# Reading a Nanobody Interface on a Helical Target

An arginine sits in the middle of this site, and it asks two things of a binder at once. Its charge calls for an acidic partner, while its long side chain and the greasy residues around it call for nonpolar cover. The target is the tail assembly chaperone from Demosthenesvirus, a kind of protein that helps phages build their tails. The binder is a nanobody.

Structures and changes in binding alike are computed here, not measured, and whether any of these designs really binds is unknown.

Target sequence: MPAKDPSRDGLLAKYFVSRIDGKPMGWCFVLEESDPATPSALHAYATAVKDTHPELARDLFIASMKLRTKNVEQAKETSDNDNRV

Starting nanobody: QVQLQESGGGLVQAGGSLRLSCAASGSIDRLLSTDWDRQAPGKQRELVATILSSGITIYADSVKGRFTISRDNAKNTVYLQMNSLKPEDTAVYYCNAYYLDRRNDINEYWGQGTQVTVSS

Predicted starting complex, target first:
Amino acid sequence: MPAKDPSRDGLLAKYFVSRIDGKPMGWCFVLEESDPATPSALHAYATAVKDTHPELARDLFIASMKLRTKNVEQAKETSDNDNRV
Amino acid sequence: QVQLQESGGGLVQAGGSLRLSCAASGSIDRLLSTDWDRQAPGKQRELVATILSSGITIYADSVKGRFTISRDNAKNTVYLQMNSLKPEDTAVYYCNAYYLDRRNDINEYWGQGTQVTVSS
Repeated sequence: MPAKDPSRDGLLAKYFVSRIDGKPMGWCFVLEESDPATPSALHAYATAVKDTHPELARDLFIASMKLRTKNVEQAKETSDNDNRV
Repeated sequence: QVQLQESGGGLVQAGGSLRLSCAASGSIDRLLSTDWDRQAPGKQRELVATILSSGITIYADSVKGRFTISRDNAKNTVYLQMNSLKPEDTAVYYCNAYYLDRRNDINEYWGQGTQVTVSS
């Protein structure tokens, strides 16, 4: 599988993805924790499915908040070292 | 760390109303969500309603338009207003909450449950 440069390329084939149930896959897109856009993407998807899939929506909202909280705390820990008395 | 105390359950006639309360105490500063779940005899526990720390609310289809979840931040209390109650709403109602610990892991806390019985 050839490596691509995400800074120059659009959609990339970075993953082997299959369904656990063995059904054929349609198009998919993988979101990772390290992607700073992931919390916003999870929030938007949770909003879209809130009325039809309430348990999935709840889980995705929680995941989005967890990822945002982690990012804020990492930034705060760096800043707090400079400001502690 | 966190303690949850439900109240407000009881016996009510079909078509009636009840308001459940879930009071939180302890270290509540990294709250993500508070849920009401219910479990009827012989059935699996099911999500009834969620209120997220952001204020977003989520409802199970079976209770939409009849139940309302809300939060009073001054009292650290989440409410479930249950209107137009039906016999199939009979269950033990549990308050639960999700918090982040210091390692950014999710921890879940439960109350003891409060019985709601709806007679025809």

Residues are numbered sequentially along each chain, not by an antibody scheme.

The arginine is the target's R58, and the starting binder meets it with D35 in a salt bridge and with T50 and I58 in packing contacts. Binder I58 also covers the target's K50, P54, A57 and F61. L32 and L52 reach the target's M65, S33 and Y98 touch its I62, and L100 lies along its K66 and T69. At the edges, binder R30 pairs with the target's E73, and binder K64 with its D51.

## CDR1 and CDR3 over I62 and M65

The first variant is R103G, in CDR3. In the starting design, R103 makes no steady contact with the target. What does losing this long, charged side chain do?

Prediction: predicted affinity stays about the same, so the starting design remains the running best. G103 has no steady contact either, which probably explains why so little changes.

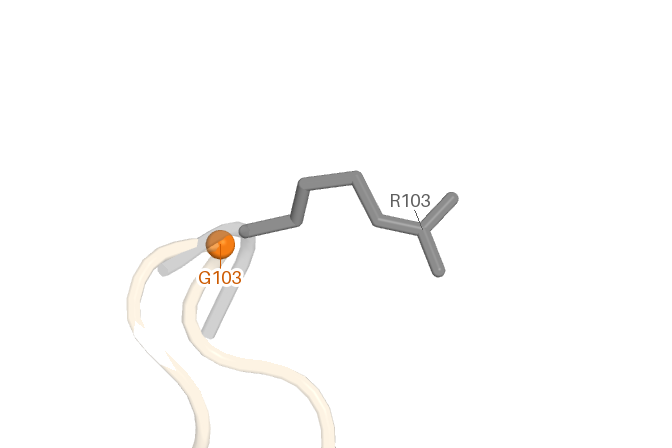
Close-up of R103G, with the old side chain in gray and the new one in orange; no target residue (blue) is close enough to be drawn. Each close-up shows one of several predicted models, with close polar atoms joined by dashes; a bond that most other predictions lack is treated as absent in the text.

The next variant is S33I, a single substitution in CDR1. S33 is a small, polar residue resting on the target's I62. How does a larger, nonpolar side chain fare here?

Prediction: the modelled interaction gets stronger, and S33I becomes the running best. I33 touches the target's F61, I62 and M65, and binder I106 gains M65. The model also loses the K64 salt bridge with D51 and L100's packing on K66 and T69. The likely reason for the gain is that a nonpolar side chain suits nonpolar neighbors.

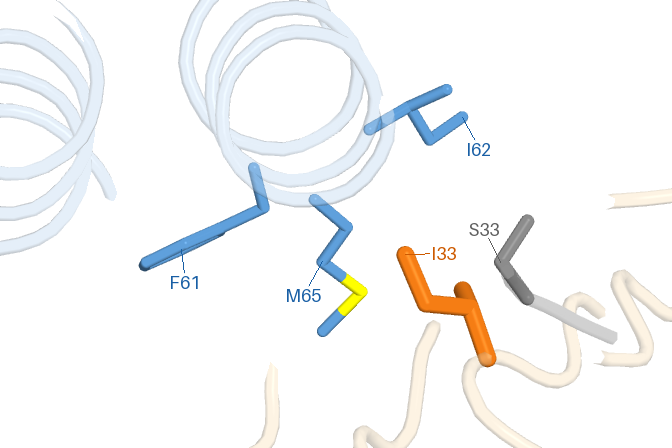
Close-up of S33I with the target's F61, I62 and M65.

Now take L32P/L52N/Y98P, built on the running best. L32 packs on the target's M65, L52 on its F61 and M65, and Y98 on its I62. Can these three positions change together?

Prediction: predicted affinity decreases, and the running best stays. P32 touches I62 and M65, N52 keeps only F61, and P98 still meets I62. L100 regains K66 and T69, but I33 trades F61 and M65 for R58, and T50 loses R58. Weaker nonpolar cover of F61 and M65 is a plausible cause, though the three substitutions cannot be separated.

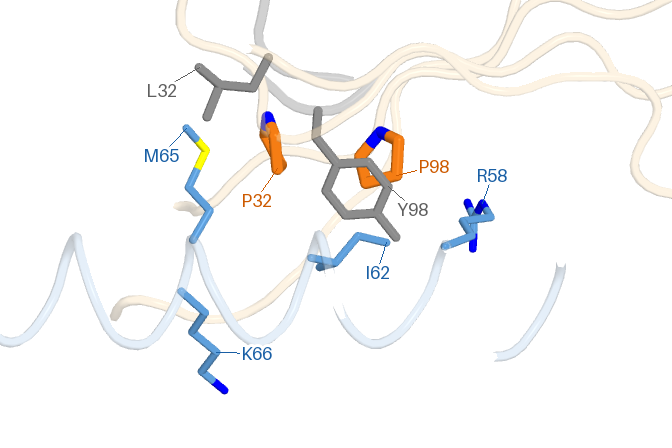
Close-up of Y98P and L32P with the target's R58, I62, M65 and K66.

## CDR2 over P54 and F61, CDR3 toward E73

Variant I33P/I58V/L100Q changes one residue in each CDR. I33 covers the target's F61, I62 and M65, I58 spans K50, P54, A57, R58 and F61, and L100 only grazes T69. Is the interface tolerant of all three?

Prediction: the modelled interaction gets much weaker, and the running best is kept. No reliable placement emerges, so new contacts cannot be read. Proline's rigidity at position 33 may contribute, but nothing here isolates it.

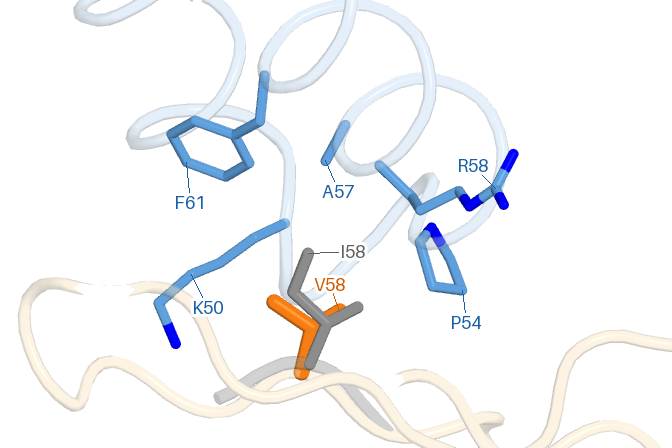
Close-up of I58V, the variant laid onto the earlier design's pose, with the target's K50, P54, A57, R58 and F61.

Variant T50Q/N96R/Y98E works around the central arginine. T50 packs on the target's R58, N96 hydrogen-bonds to that same residue, and Y98 lies on I62. What do a longer amide, a positive charge and a negative charge do in their places?

Prediction: predicted affinity decreases sharply, and the running best does not change. The model offers no trustworthy arrangement to inspect. One likely problem is N96R, which would bring a positive charge toward the positively charged R58, but its share of the loss is unknown.

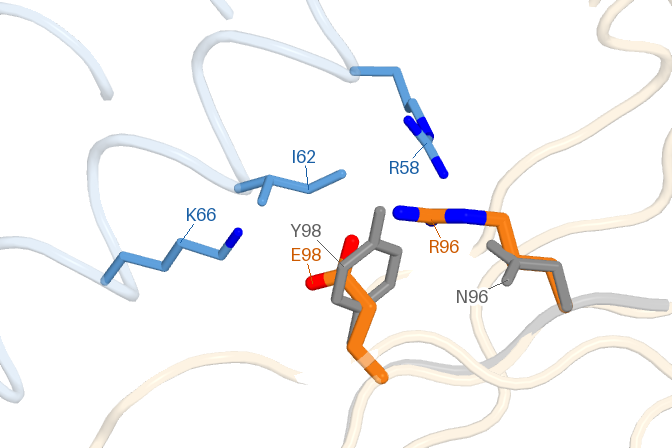
Close-up of Y98E and N96R, the variant laid onto the earlier design's pose, with the target's R58, I62 and K66.

Variant Y59I/L100G/R103M targets lighter contacts. Y59 lies at the margin of the target's P54, L100 near T69, and R103 near E73. Do such marginal residues matter?

Prediction: the modelled interaction gets weaker, so the running best stands. I59 and M103 keep the same faint contacts, while G100 has no steady one. Losing the L100 side chain may be part of the cost, but the contacts account for the drop only loosely.

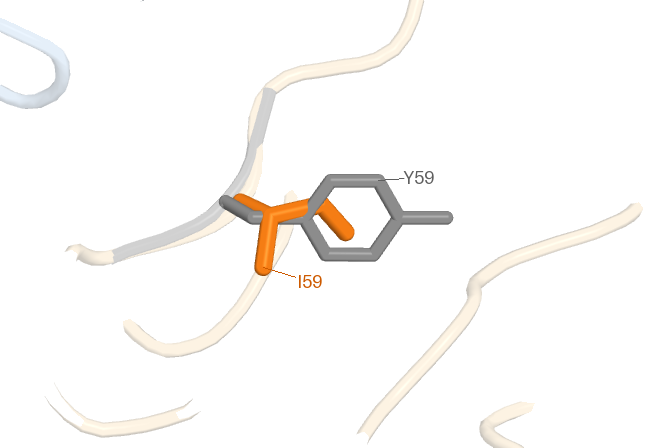
Close-up of Y59I, with no target residue close enough to be drawn.

Variant I33D/Y98F/N104D places an acid at two positions. I33 rests on the target's F61, I62 and M65, Y98 on I62, and N104 just reaches T69 and E73. How well does the site accept the trio?

Prediction: predicted affinity falls by a large margin, and the running best is unchanged. The binder's position is too uncertain for its contacts to be compared. A charged D33 among nonpolar target residues is a likely difficulty, although the other two substitutions could also contribute.

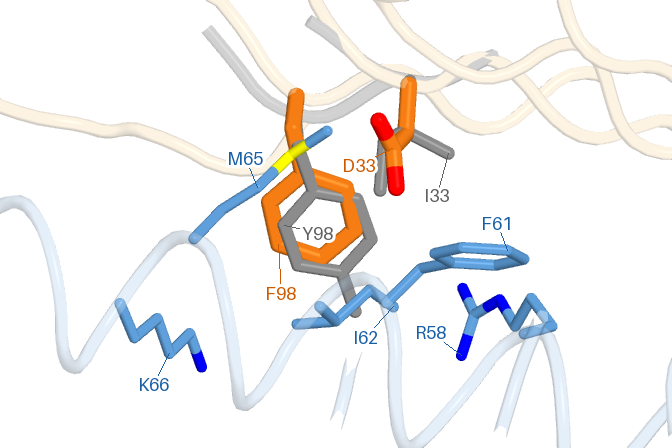
Close-up of I33D and Y98F, the variant laid onto the earlier design's pose, with the target's R58, F61, I62, M65 and K66.

R103G returns, this time on the running best that carries I33. Here R103 comes only marginally close to the target's E73. Does the new background change the answer?

Prediction: there is no clear change in predicted affinity, and the running best keeps R103. G103 stays equally marginal to E73. The side chain's charge seems to add little at such a loose contact.

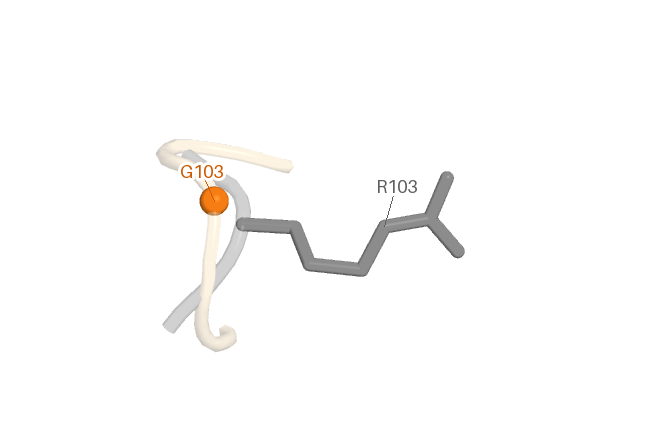
Close-up of R103G on the later background, with no target residue close enough to be drawn.

## CDR1 and CDR3 around I62

Variant I33L/S53A/Y98W reshapes the cover over I62. I33 touches the target's F61, I62 and M65, and Y98 touches I62, while S53 has no steady target contact. What follows from a differently branched side chain, a smaller one and a larger aromatic one?

Prediction: the modelled interaction gets stronger, and this triple variant becomes the running best. L33 keeps I62 and M65 but not F61. W98 covers I62 and K66, A53 remains without steady contact, and the N104 side chain gains a hydrogen bond to the backbone of T69. The wider aromatic surface of W98 may help, but the gain belongs to the set.

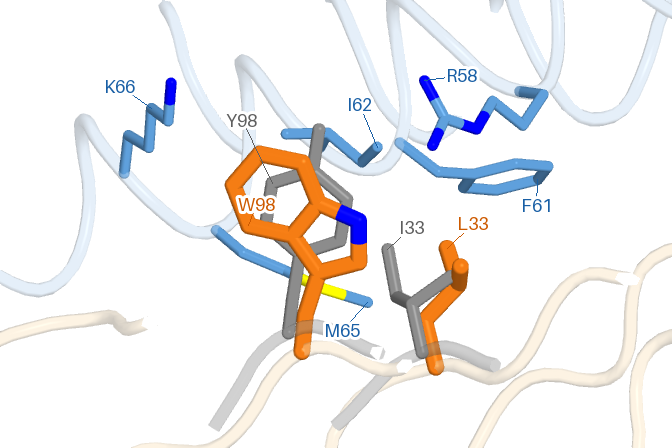
Close-up of I33L and Y98W with the target's R58, F61, I62, M65 and K66.

Variant T57I/I58P/Y59L rewrites a stretch of CDR2. The backbone of T57 hydrogen-bonds to the target's K50, I58 packs on P54, A57, R58 and F61, and Y59 skims P54. Can this stretch become wholly nonpolar?

Prediction: predicted affinity drops heavily, and the running best remains in place. No dependable pose is available. Proline at 58 is a plausible culprit, since it restricts the backbone right beside T57, but the variant does not test it alone.

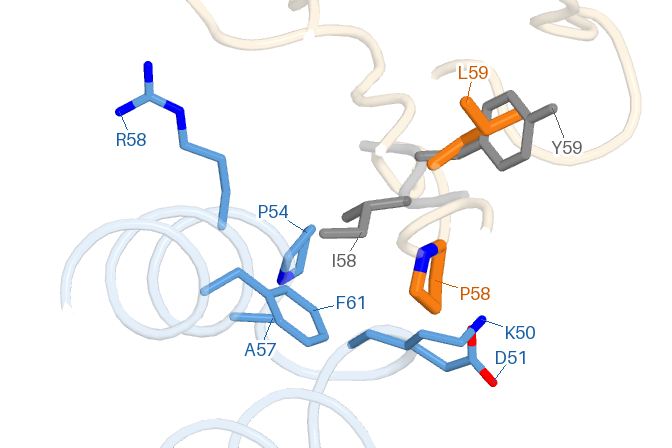
Close-up of I58P and Y59L, the variant laid onto the earlier design's pose, with the target's K50, D51, P54, A57, R58 and F61.

L33S is a single substitution that restores the starting residue at position 33. In the running best, L33 packs on the target's I62 and M65. Does serine serve equally well in this newer background?

Prediction: the modelled interaction becomes far weaker, and L33 stays in the running best. The model no longer settles on a credible placement. This loss can be assigned to L33S, probably because serine offers less nonpolar surface. Yet the starting design has a modelled interface with S33, so the size of the penalty depends on background.

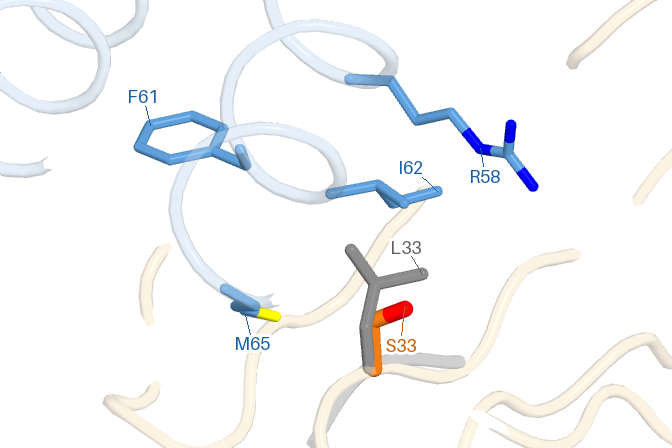
Close-up of L33S, the variant laid onto the earlier design's pose, with the target's R58, F61, I62 and M65.

Variant I56L/I58L/W98Y makes three conservative-looking substitutions. I56 packs on the target's K50 and F61, I58 on P54, A57, R58 and F61, and W98 on I62 and K66. Is similar chemistry enough?

Prediction: predicted affinity decreases, and the running best is retained. L56 keeps its contacts, L58 swaps P54 for K50, and Y98 holds I62 but not K66. Elsewhere, D35 loses packing on R58, the T57 backbone loses its hydrogen bond to K50, and N104 loses the one to T69's backbone. Changes in side-chain shape may disturb the fit, but no single substitution can be blamed.

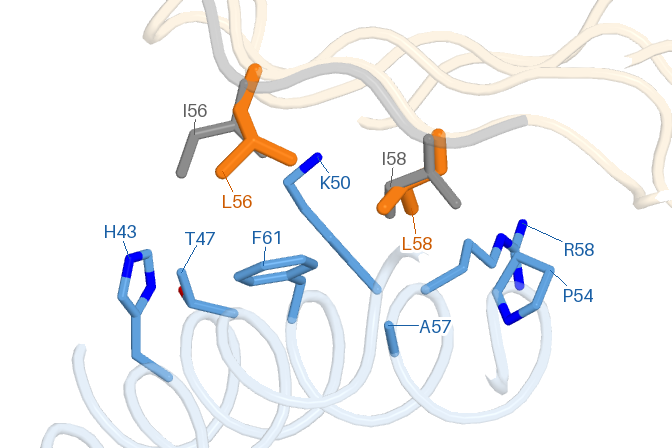
Close-up of I58L and I56L with the target's H43, T47, K50, P54, A57, R58 and F61.

Variant L33A/N104Y/E108Q trims CDR1 and enlarges a CDR3 side chain. L33 packs on the target's I62 and M65. N104 packs on T69, and it hydrogen-bonds to T69's backbone and to E73. E108 only brushes R58. How does this exchange balance out?

Prediction: the modelled interaction gets stronger, and the variant becomes the running best. A33 keeps I62 alone, and Q108 has no steady contact. Y104 packs on K70 and E73, while its backbone hydrogen-bonds to K66. K64 regains its salt bridge with D51, L100 regains K66, and W98 moves from K66 to R58 while keeping I62. In return, N96 loses its hydrogen bond to R58, and I106 loses M65. The larger aromatic Y104 may supply useful cover, though the credit is shared.

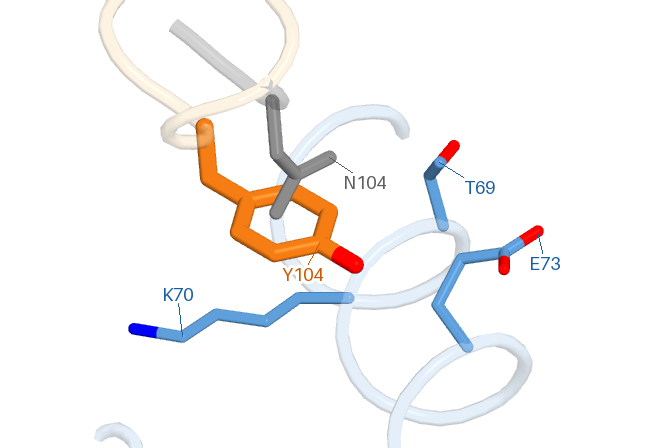
Close-up of N104Y, the old binder laid onto the new pose, with the target's T69, K70 and E73.

## From the CDR3 edge back to CDR2

Variant R30G/A33Q/Y104K starts from this new running best. R30 lies loosely near the target's T69, A33 packs on I62, and Y104 packs on K70 and E73 with a backbone hydrogen bond to K66. What happens when all three change character?

Prediction: predicted affinity decreases greatly, and the running best holds. The variant yields no interface firm enough to describe. A long, polar Q33 facing I62 is one likely problem, but the three effects are entangled.

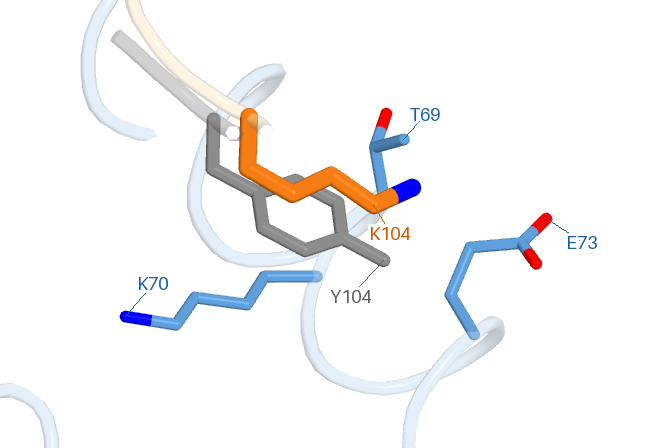
Close-up of Y104K, the variant laid onto the earlier design's pose, with the target's T69, K70 and E73.

Variant L32I/L52V/I58Q alters three nonpolar positions. L32 packs on the target's M65, L52 on F61 and M65, and I58 on P54, A57, R58 and F61. Are two subtle changes and one polar one acceptable?

Prediction: the modelled interaction is much weaker, and the running best survives. Its new contacts cannot be assigned with confidence. Polar Q58 is probably poorly suited to the nonpolar cover that I58 provides, though this variant cannot show how much that matters.

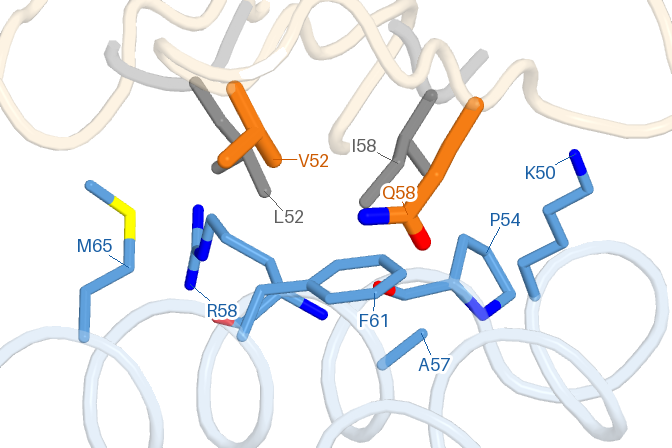
Close-up of I58Q and L52V with the target's K50, P54, A57, R58, F61 and M65.

Variant D35E/I58Y/I106L includes the acid that meets the central arginine. D35 forms a salt bridge with the target's R58, I58 packs on P54, A57, R58 and F61, and I106 packs on I62 and K66. Does keeping the charge, while changing size at all three positions, preserve the arrangement?

Prediction: predicted affinity falls steeply, and the running best is kept. The binder adopts a different pose. E35 hydrogen-bonds to and packs on H43, Y58 packs on the target's R68, and L106 lies on A57, R58 and F61. The altered side-chain sizes may not fit the original arrangement, but which one matters most is unclear.

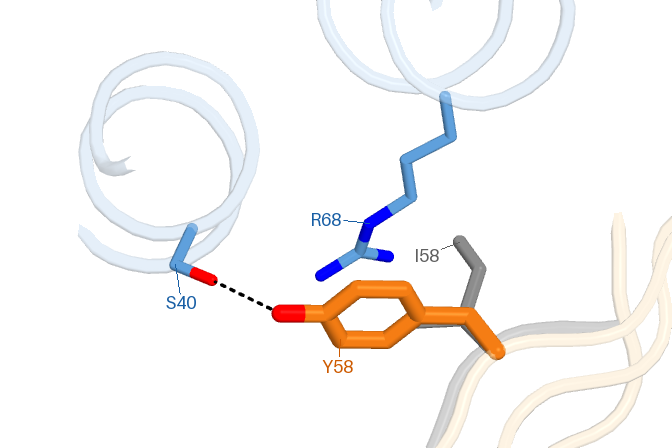
Close-up of I58Y, the old binder laid onto the new pose, with the target's S40 and R68.

Variant T57E/I58V/W98E adds two acids. The backbone of T57 hydrogen-bonds to the target's K50, I58 packs on P54, A57, R58 and F61, and W98 packs on R58 and I62. Could negative charge help near these basic residues?

Prediction: the modelled interaction gets far weaker, so the running best does not move. There is no clear pose to interpret. W98E gives up a large aromatic surface beside I62, which may outweigh any attraction to R58, but the substitutions are not tested separately.

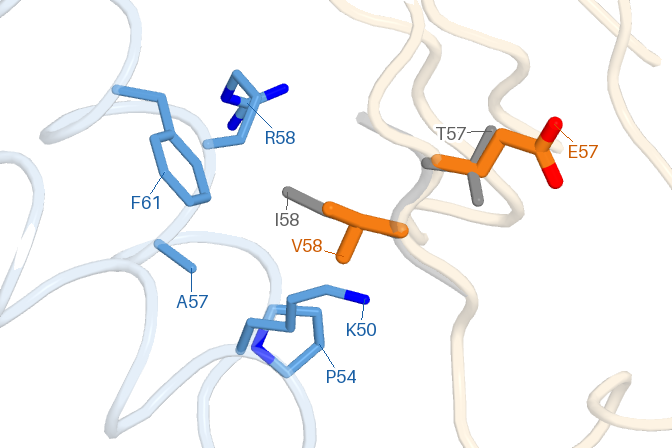
Close-up of I58V and T57E, the variant laid onto the earlier design's pose, with the target's K50, P54, A57, R58 and F61.

L32G tests one CDR1 position alone. In the running best, L32 packs on the target's M65. How much rests on that side chain?

Prediction: predicted affinity decreases by a wide margin, and L32 is retained. The pose shifts, leaving G32 only in slight contact with R58 and I62. This loss is attributable to L32G, most simply because glycine has no side chain with which to cover M65.

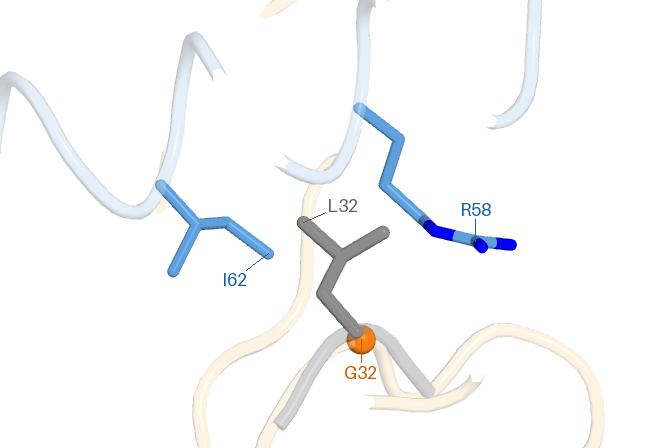
Close-up of L32G, the old binder laid onto the new pose, with the target's R58 and I62.

Variant R30W/T50D/I58P spans CDR1 and CDR2. R30 is marginal to the target's T69, T50 packs on R58, and I58 packs on P54, A57, R58 and F61. Can a new aromatic residue and a new acid accompany proline at 58?

Prediction: the modelled interaction weakens severely, and the running best stays as it is. The model gives no secure account of the new interface. Proline's backbone constraint at 58 may again be unfavorable, even with an acid introduced near R58, but the cause is not isolated.

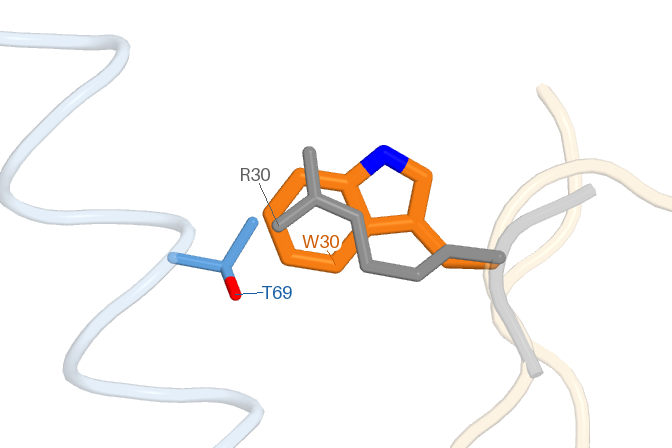
Close-up of R30W, the variant laid onto the earlier design's pose, with the target's T69.

The overall best is therefore the variant that brought in A33, Y104 and Q108, on a background already carrying A53 and W98. Its predicted affinity is far higher than that of the starting design, and its modelled interface is moderately confident.

Final nanobody: QVQLQESGGGLVQAGGSLRLSCAASGSIDRLLATDWDRQAPGKQRELVATILASGITIYADSVKGRFTISRDNAKNTVYLQMNSLKPEDTAVYYCNAWYLDRRYDINQYWGQGTQVTVSS

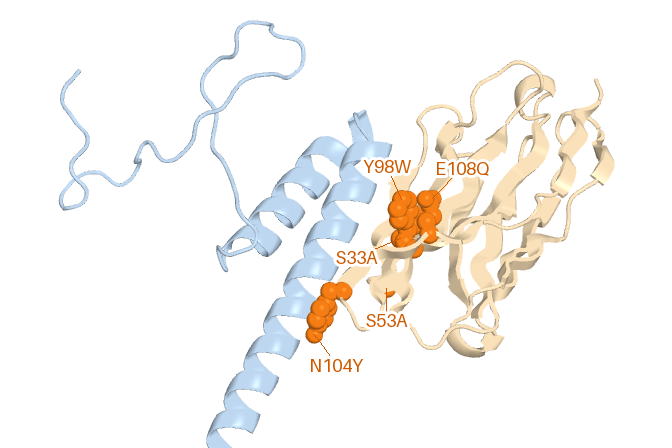
The whole final complex, with the target in pale blue, the binder in pale orange, and the side chains that differ from the start as orange spheres.

## What this target wants from a binder

The predictions favor a nonpolar center with charged and polar contacts around it. Binder L32 and L52 cover the target's M65, with L52 also reaching F61. L32 has the clearest support, since glycine there is costly on its own. Changes at L52 appear only in losing groups, so its exact requirement is less certain.

Position 33 favors a nonpolar side chain matched to its surroundings. Isoleucine improves on serine in the starting background, leucine and alanine appear in later improved groups, and serine alone is costly once leucine is in place. Aspartate, glutamine and proline occur only in much weaker groups, so they are best avoided, with that caveat.

At position 58, isoleucine spans P54, A57, R58 and F61. Every group that replaces it loses predicted affinity, whether with valine, leucine, proline, glutamine or tyrosine. Keeping it is the cautious choice, though no variant tests it alone. The neighboring T57 backbone also offers a hydrogen bond to K50.

For R58, the modelled design uses D35 as its acidic partner, and swapping in glutamate has been tried only alongside other changes. Position 98 favors a broad aromatic side chain over I62: tryptophan appears in an improved group, while glutamate appears only in much weaker ones. Y104 adds cover over K70 and E73, again with shared credit. K64 can pair with D51, but that contact comes and goes among the improved designs.

R103 looks like a freer position, since glycine there makes little predicted difference in two backgrounds. The main things to avoid are polar or charged replacements in the nonpolar center, loss of the L32 side chain, and proline at positions 33 or 58, the last supported only by combined substitutions.